Edits to a minibinder against a Flavobacterium Crp/Fnr family transcriptional regulator

The surface covered by the binder is a patch of β-strands and adjoining loops on a Crp/Fnr family transcriptional regulator from Flavobacterium. It mixes aromatic, aliphatic and charged side chains. The sequence shown may represent only one domain of the protein.

Target sequence: MNAPKELNLWANLRNPDEIYSERITIQRDEYLVAEGMVDQYLYMVEEGAFKIFYITEYQEQIIRFGYPDSIMNSPVSFFTGAPSEFYIQALKKSVVLRIHRNDFYEYIKQNSTFLLQYTQALEAIVTQLITRETDLLTVSPTERYQRVFKRSPQLFQHIPAKYIASYLRMTPETFSRIRAQK

Starting binder sequence: NEKEEREIYERFARVMRRQLLAFRNSSSSRKKAKKDDDDDDDDDEDDRFVERSARRYMRRNGYIDDDDDE

The two are predicted to dock like this:
């Protein structure tokens, strides 16, 4: 979540004149992050779409998505250097900017406004996790759809329907029926 | 070092191959699952995809040389 107009950490991280970052093009189905590998980069999506997931007995469990303007990482690996528990995989040809954790922390130390903005983003992420847990406890598929559509309409613009259906814990057929109603 | 590079490649390849198998069994290939024992062409394509993806991952992260930087 971004701060008011004066100084914007997230906009600055996208500007190579402000901070060292790398632009990466990644092909459909290729991985930014794989389970078991250490990855201490923060990724900012410019184009494309990603799924963030783990695998249980040959079944993908979608955690969240990335699409233009999303900020992504594997949190445990990013924060602690432990091997990632998740995959981050491109759903189509994509472009991201990445910055290493060390460079990112050095940058946010320069100004307390940046540190505040990072703290606010962490608070927003915690809130989103709680809200997603509530989505999953909601029994009605139509209500799950409505809650997520209202909260994250951009997700529906960037993510293929089959992954959205999986994210909402419903079949593609049920998803299609509900989407057609409104 | 070269031992570390090989370990990263093998781990990456193993994980990707398991995901490809899960994808074929549960999502987009359900309709075509009626052919169980055909694995020649699929294995070759999977192997090439895994190798290309692993090499791009390792090159991007500095584990191997960047020979064809464009």
């Amino acid at each position: 979540m971004n701060a008011p107009k004066e100084l914007n950490l997230w906009a600055n991280l996208r500007n190579p004149d402000e901070i060292y970052s790398e632009r990466i093009t990644i092909q459909r189905d290729e991985y930014l992050v794989a389970e078991g590998m250490v990855d201490q980069y923060l990724y900012m999506v410019e184009e494309g779409a990603f799924k963030i997931f783990y695998i249980t007995e040959y079944q993908e469990q979608i955690i969240r998505f990335g699409y233009p303007d999303s900020i992504m990482n594997s949190p445990v690996s990013f924060f602690t250097g432990a091997p990632s528990e998740f995959y981050i995989q491109a759903l189509k040809k994509s472009v991201v900017l990445r910055i290493h954790r060390n460079d990112f922390y050095e940058y946010i130390k320069q100004n307390s406004t940046f540190l505040l903005q990072y703290t606010q983003a962490l608070e927003a992420i915690v809130t989103q996790l709680i809200t997603r847990e509530t989505d999953l406890l909601t029994v009605s598929p139509t209500e799950r759809y409505q809650r997520v559509f209202k909260r994250s309409p951009q997700l529906f613009q960037h993510i293929p329907a089959k992954y959205i259906a999986s994210y909402l814990r419903m079949t593609p057929e049920t998803f299609s029926r509900i989407r057609a109603q409104k | 070092n070269e031992k570390e590079e090989r370990e990263i490649y093998e781990r990456f390849a193993r994980v990707m191959r398991r995901q490809l198998l899960a994808f074929r069994n549960s999502s987009s290939s359900r309709k075509k699952a009626k052919k169980d024992d055909d694995d020649d062409d699929d294995d070759d394509e999977d192997d090439r995809f895994v190798e290309r993806s692993a090499r791009r991952y390792m090159r991007r992260n500095g584990y191997i040389d960047d020979d064809d930087d464009e």

All structures and outcomes here come from computer prediction, and none rests on a laboratory measurement. The binder has 70 residues, and the edits fall in its two helices. Each trial changes the best design so far, called the template, and is compared with it. The starting design, which the calculation cannot place reliably on the target, is the initial template.

Trial 1 makes R18I and Q19L in binder helix 1, and predicted binding is weaker. Two polar side chains become hydrocarbon, giving up a charge and their hydrogen-bonding groups. Neither design has a dependable position on the target, so the result cannot be traced to contacts. The template stays.

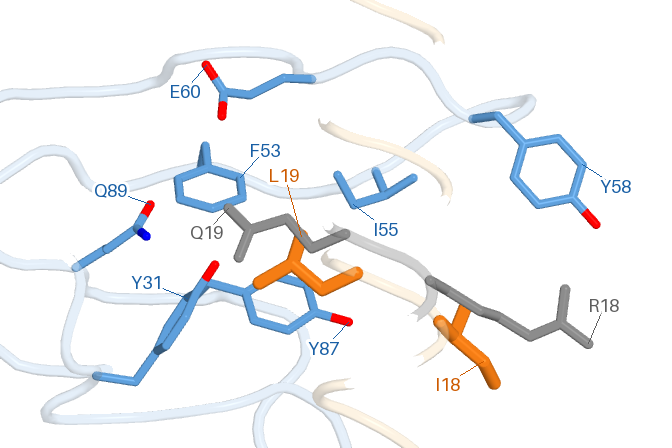
Binder edits R18I and Q19L with target Y31, F53, I55, E60 and Y87; in the close-ups, old side chains are gray, new ones orange and target residues blue. In every panel, a dashed line is a polar contact in that particular model; the text goes by what most predictions agree on, which may be fewer bonds.

Trial 2 combines Q19W and L21R in helix 1, a pair disfavored by the calculation. It adds a bulky indole at one position and a positive charge in place of a leucine at the other. The binder's placement remains uncertain, and both edits are dropped.

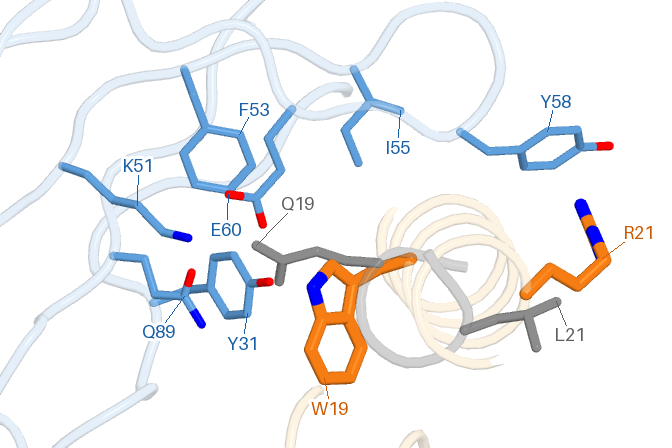
Binder edits Q19W and L21R with target Y31, K51, F53, I55 and E60.

In trial 3, I8E and F12W, earlier in the same helix, come out behind in the prediction. An acid replaces a hydrophobic side chain and an aromatic ring grows larger. There is no trustworthy interface in which to separate their effects, and neither is kept.

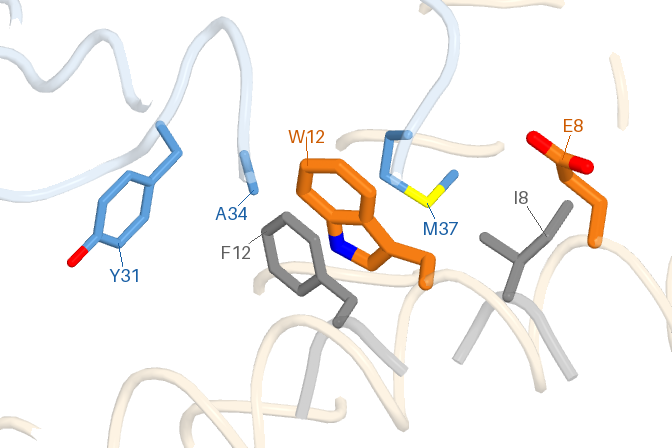
Binder edits I8E and F12W with target Y31, A34 and M37.

Trial 4 makes R60W in binder helix 2 and is predicted to impair binding. A flexible, charged side chain becomes a rigid aromatic one, but the modelled complex is too uncertain to show why this matters. The arginine stays.

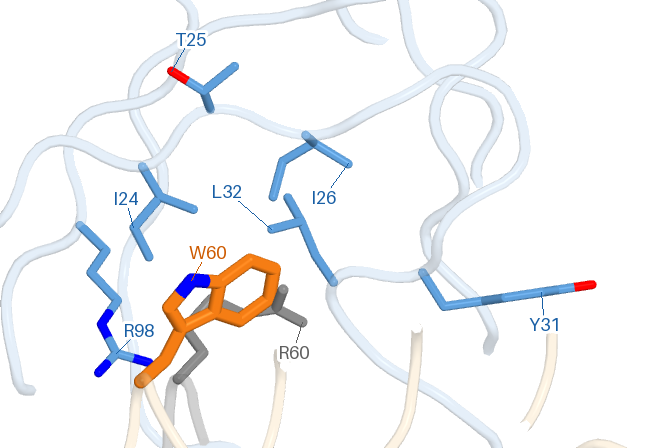
Binder edit R60W with target I24, I26, Y31 and R98.

Trial 5 tries R60K at the same position, and predicted binding is again weaker. Lysine retains the charge but lacks arginine's flat guanidinium group and its several hydrogen-bond donors. Charge alone may therefore be insufficient, though no reliable contacts support this reading. The edit is discarded.

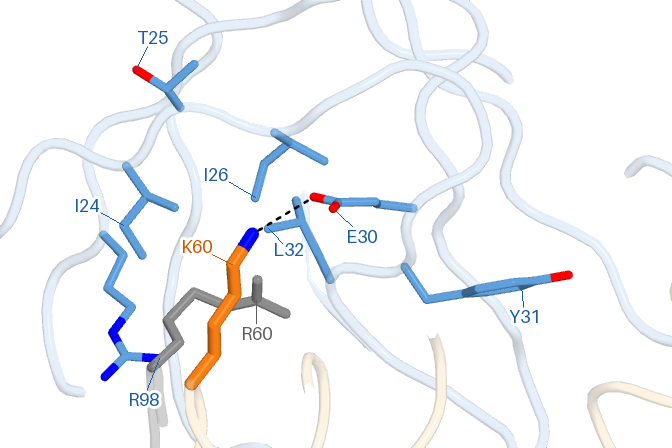
Binder edit R60K with target I24, I26, E30, Y31 and R98.

Q19M, in helix 1, is the sole edit of trial 6 and is disfavored by the calculation. Methionine has roughly the reach of glutamine without its polar amide. The binder still has no settled position, and the template is unchanged.

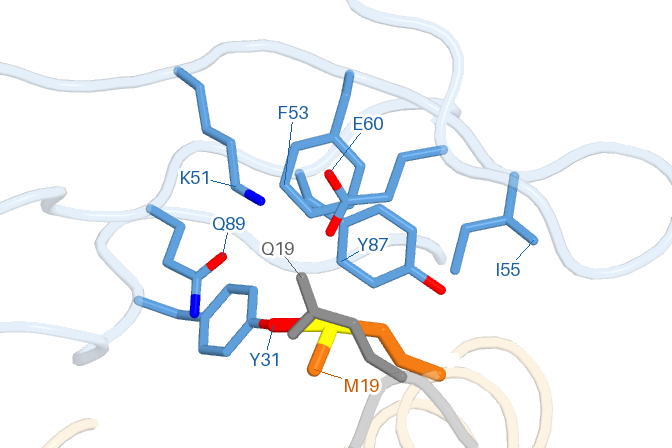
Binder edit Q19M with target Y31, F53, I55, E60 and Y87.

Trial 7 introduces N61I in helix 2, which comes out behind in the prediction. A small amide gives way to a branched side chain that cannot form hydrogen bonds. No credible contacts are available to explain the outcome, and the asparagine remains.

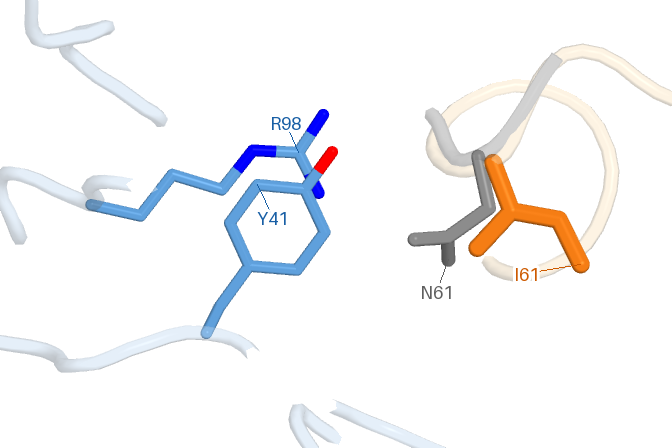
Binder edit N61I with target Y41 and R98.

With R60Y and N61R in trial 8, predicted binding is weaker. Together these edits move a positive charge one place along helix 2 and put a phenol ring where it was. The docking stays ambiguous, and the pair is set aside.

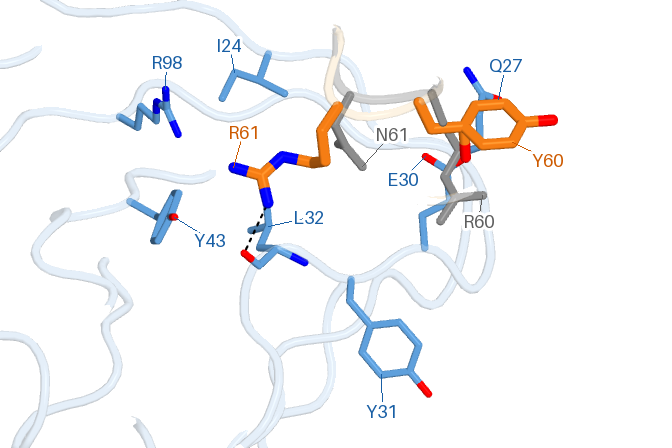
Binder edits R60Y and N61R with target I24, E30, Y31 and R98, the old binder being laid onto the new pose.

Trial 9 pairs V15I in helix 1 with R56F in helix 2 and is predicted to impair binding. Both edits make the binder more hydrophobic, yet no well-defined complex results and neither can be singled out. The starting design remains the template.

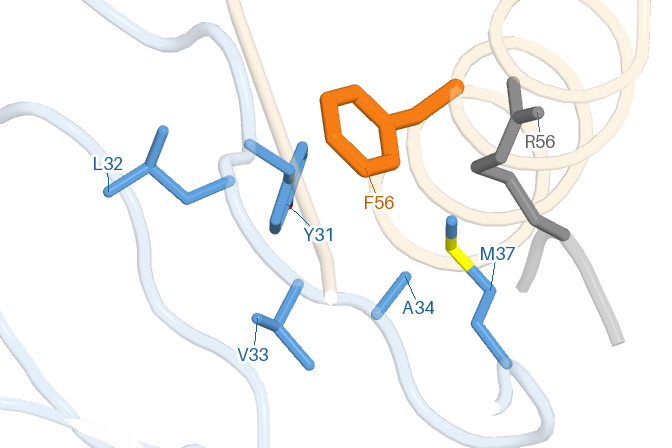
Binder edit R56F with target Y31, L32, A34 and M37, the old binder being laid onto the new pose.

Trial 10 makes Q19H and F23M, about one turn apart in helix 1, and predicted binding is stronger. The binder now takes up a defined position. Its H19 hydrogen-bonds to target Y31 and E60 and lies against target Y31, F53 and I55, while its M23 only grazes target E60. Histidine plausibly suits this mixed site because its compact ring offers both a flat face for packing and two nitrogens for hydrogen bonding. The contacts point toward H19, but this trial does not separate the edits. Both enter the template.

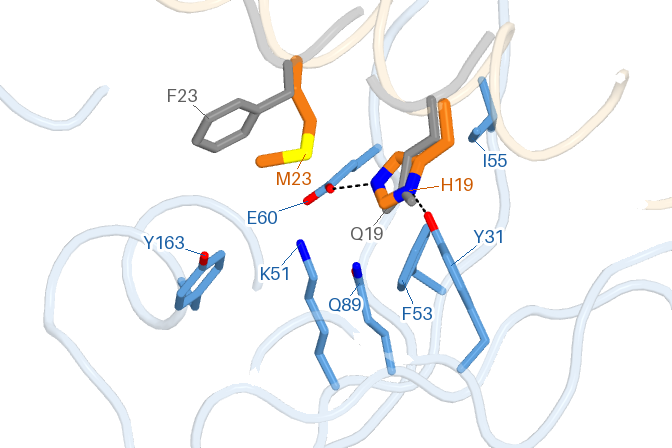
Binder edits Q19H and F23M with target Y31, F53, I55 and E60.

Trial 11, with A22V in helix 1 and R56K in helix 2, is favored by the calculation. Binder A22 rests on target Y58, and the larger valine reaches target Q59 as well. Binder K56 preserves the arginine's packing and salt bridge with target E30 but loses a hydrogen bond to the backbone of target T25. Elsewhere, the backbone of binder V15 gains a hydrogen bond to target Y87, and binder R60 comes to lie against target R98. A closer overall fit may outweigh the lost bond, although the share of each edit is unknown. Both are carried forward.

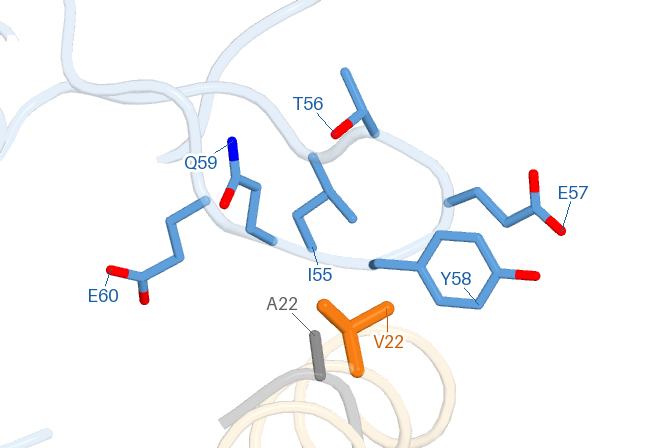
Binder edit A22V with target I55, Y58, Q59 and E60.

In trial 12, R18N in helix 1 is predicted to impair binding. Binder R18 forms a salt bridge with target E35 and packs against target I55, whereas the short, neutral asparagine loses the bridge and scarcely reaches I55. Binder residues 15 and 19 also lose their hydrogen bond and packing, respectively, with target Y87, though binder I8 gains contact with target M37. The position appears to need length and positive charge, consistent with the less informative result for R18I in trial 1. R18 is retained.

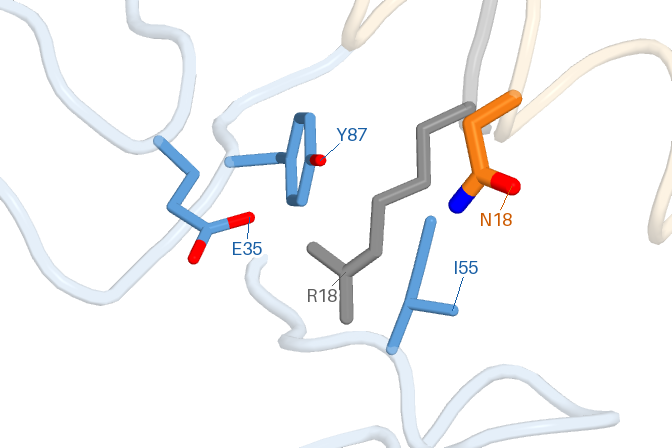
Binder edit R18N with target E35, I55 and Y87.

Trial 13 combines R11N in helix 1 with Y57F in helix 2 and comes out behind in the prediction. Binder R11 packs against target M37, while asparagine makes only glancing contact with target G36 and M37. Binder residue 57 stays on M37 with or without its hydroxyl, and binder R60 no longer packs against target R98. Shortening residue 11 is a plausible cause, since arginine's long stem can cover a methionine, but that edit is not tested alone. The template stands.

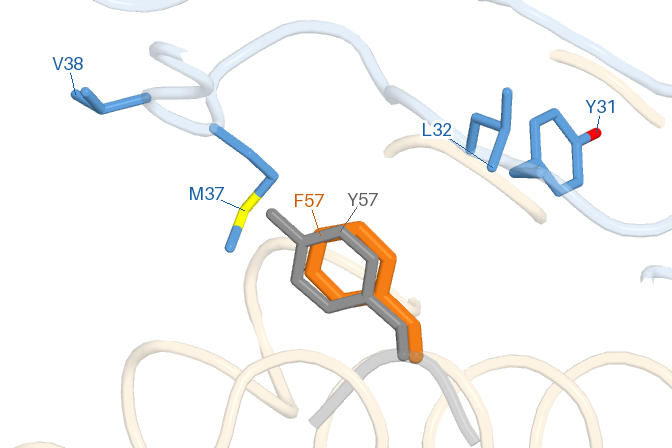
Binder edit Y57F with target Y31, L32, M37 and V38.

For M16R in helix 1 and F49H in helix 2, the edits of trial 14, predicted binding is weaker. Binder R16 keeps the methionine's packing on target Y31 and adds a hydrogen bond to it. Binder H49 loses the phenylalanine's contacts with target D29 and Y31. Around target Y87, the backbone hydrogen bond from binder V15 and the packing of binder H19 disappear, although V15 now packs there. Binder I8 gains contact with target M37, and binder R60 loses its packing on target R98. The new hydrogen bond apparently does not offset these rearrangements, and neither edit is kept.

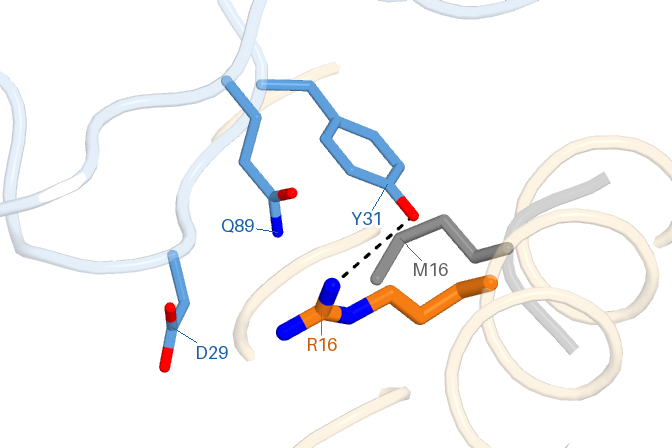
Binder edit M16R with target D29, Y31 and Q89.

Trial 15 makes F49L alone in helix 2, and it is predicted to improve binding. Like histidine, leucine gives up the contacts with target D29 and Y31 and makes no consistent ones of its own. The packing of binder R60 on target R98 is also lost. These contacts do not explain the gain, though leucine's preference for helices could contribute. The result suggests that losing the phenylalanine's contacts is not in itself the problem in trial 14. L49 joins the template.

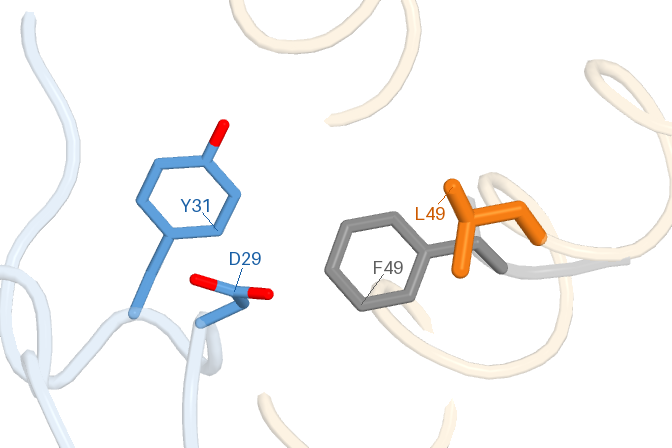
Binder edit F49L with target D29 and Y31.

V15A in helix 1, tested in trial 16, comes out ahead in the prediction. Both residues hydrogen-bond to target Y87 through the backbone, but the smaller alanine also packs against target E35 and Y87. Removing valine's branches probably lets the helix sit closer, and alanine is also the better helix former. This agrees with the outcome for the larger isoleucine in trial 9, although that edit is paired with another in an uncertain complex. A15 is adopted.

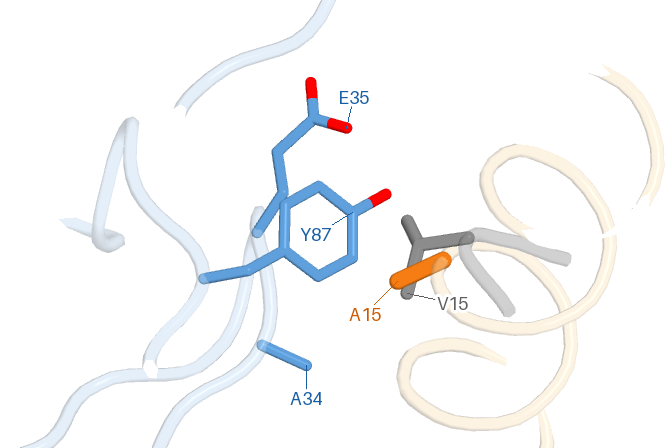
Binder edit V15A with target A34, E35 and Y87.

Trial 17 makes H19M in helix 1, and predicted binding is much weaker. Methionine packs against the same target residues as histidine, namely Y31, F53, I55 and Y87, but loses the hydrogen bonds to target Y31 and E60. Binder F12, M23 and R60 also lose their packing on target Y31, E60 and I26, respectively, while binder M16 gains contact with target Y87. This single edit isolates the importance of H19, whose hydrogen bonds probably help to align the whole binder. Glutamine and tryptophan can also form hydrogen bonds yet give no defined complex in earlier designs, so the size and shape of the ring may matter too. H19 stays.

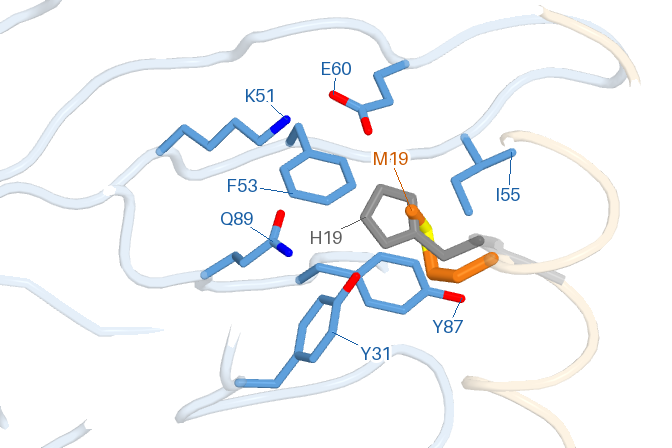
Binder edit H19M with target Y31, F53, I55, E60 and Y87.

Trial 18 pairs I8V in helix 1 with R59I in helix 2, and predicted binding is essentially unchanged. Binder I8 packs against target M37, which the shorter valine only brushes. Binder residue 59 has no persistent contact as either arginine or isoleucine. Both changes seem peripheral, unless their effects cancel, and the template is retained.

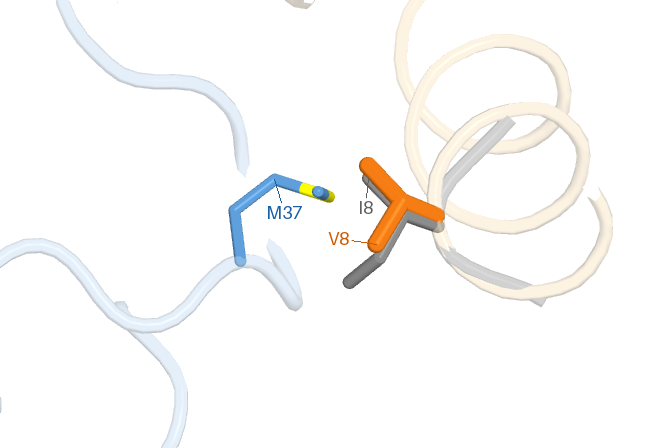
Binder edit I8V with target M37.

The best design overall is the one from trial 16, carrying V15A, Q19H, A22V, F23M, F49L and R56K. Its modelled interface is confident, and its predicted binding is far stronger than that of the starting design.

Final binder sequence: NEKEEREIYERFARAMRRHLLVMRNSSSSRKKAKKDDDDDDDDDEDDRLVERSARKYMRRNGYIDDDDDE

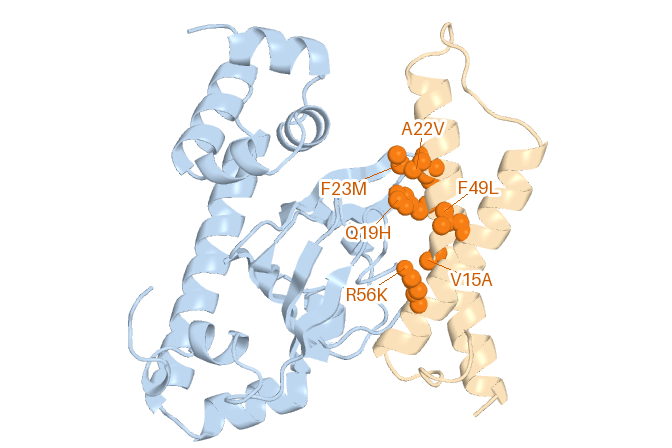
The whole final complex, with the target pale blue, the binder pale orange and the side chains that differ from the start shown as orange spheres.

Against this target, the predictions favor an interface centered on a histidine at binder position 19, hydrogen-bonded to target Y31 and E60 and packed against target Y31, F53, I55 and Y87. On the same face of helix 1, they favor a small residue at 15, close to target E35 and Y87, and a long, positive side chain at 18 to pair with E35. Valine at binder position 22 covers target I55, Y58 and Q59, and methionine at 23 lies against target E60, though neither is tested alone. Hydrophobic surface completes this patch, with binder I8, F12, Y57 and the stem of R11 on target M37, and binder F12 and M16 on target Y31.

In helix 2, the favored design has a positive residue at 56 paired with target E30, an asparagine at 61 hydrogen-bonded to target R98, and a leucine at 49 that needs no target contact. Binder R60 packs on target I24 and I26 and hydrogen-bonds to the backbone of target Y31, while its own backbone bonds to target R98. Its charge sits close to the like charge of R98, and its replacements are tested only in uncertain complexes, so the preference for arginine is tentative. The changes that the predictions most clearly argue against are a purely hydrophobic side chain at binder position 19, a short, neutral one at 18, and branched bulk at 15.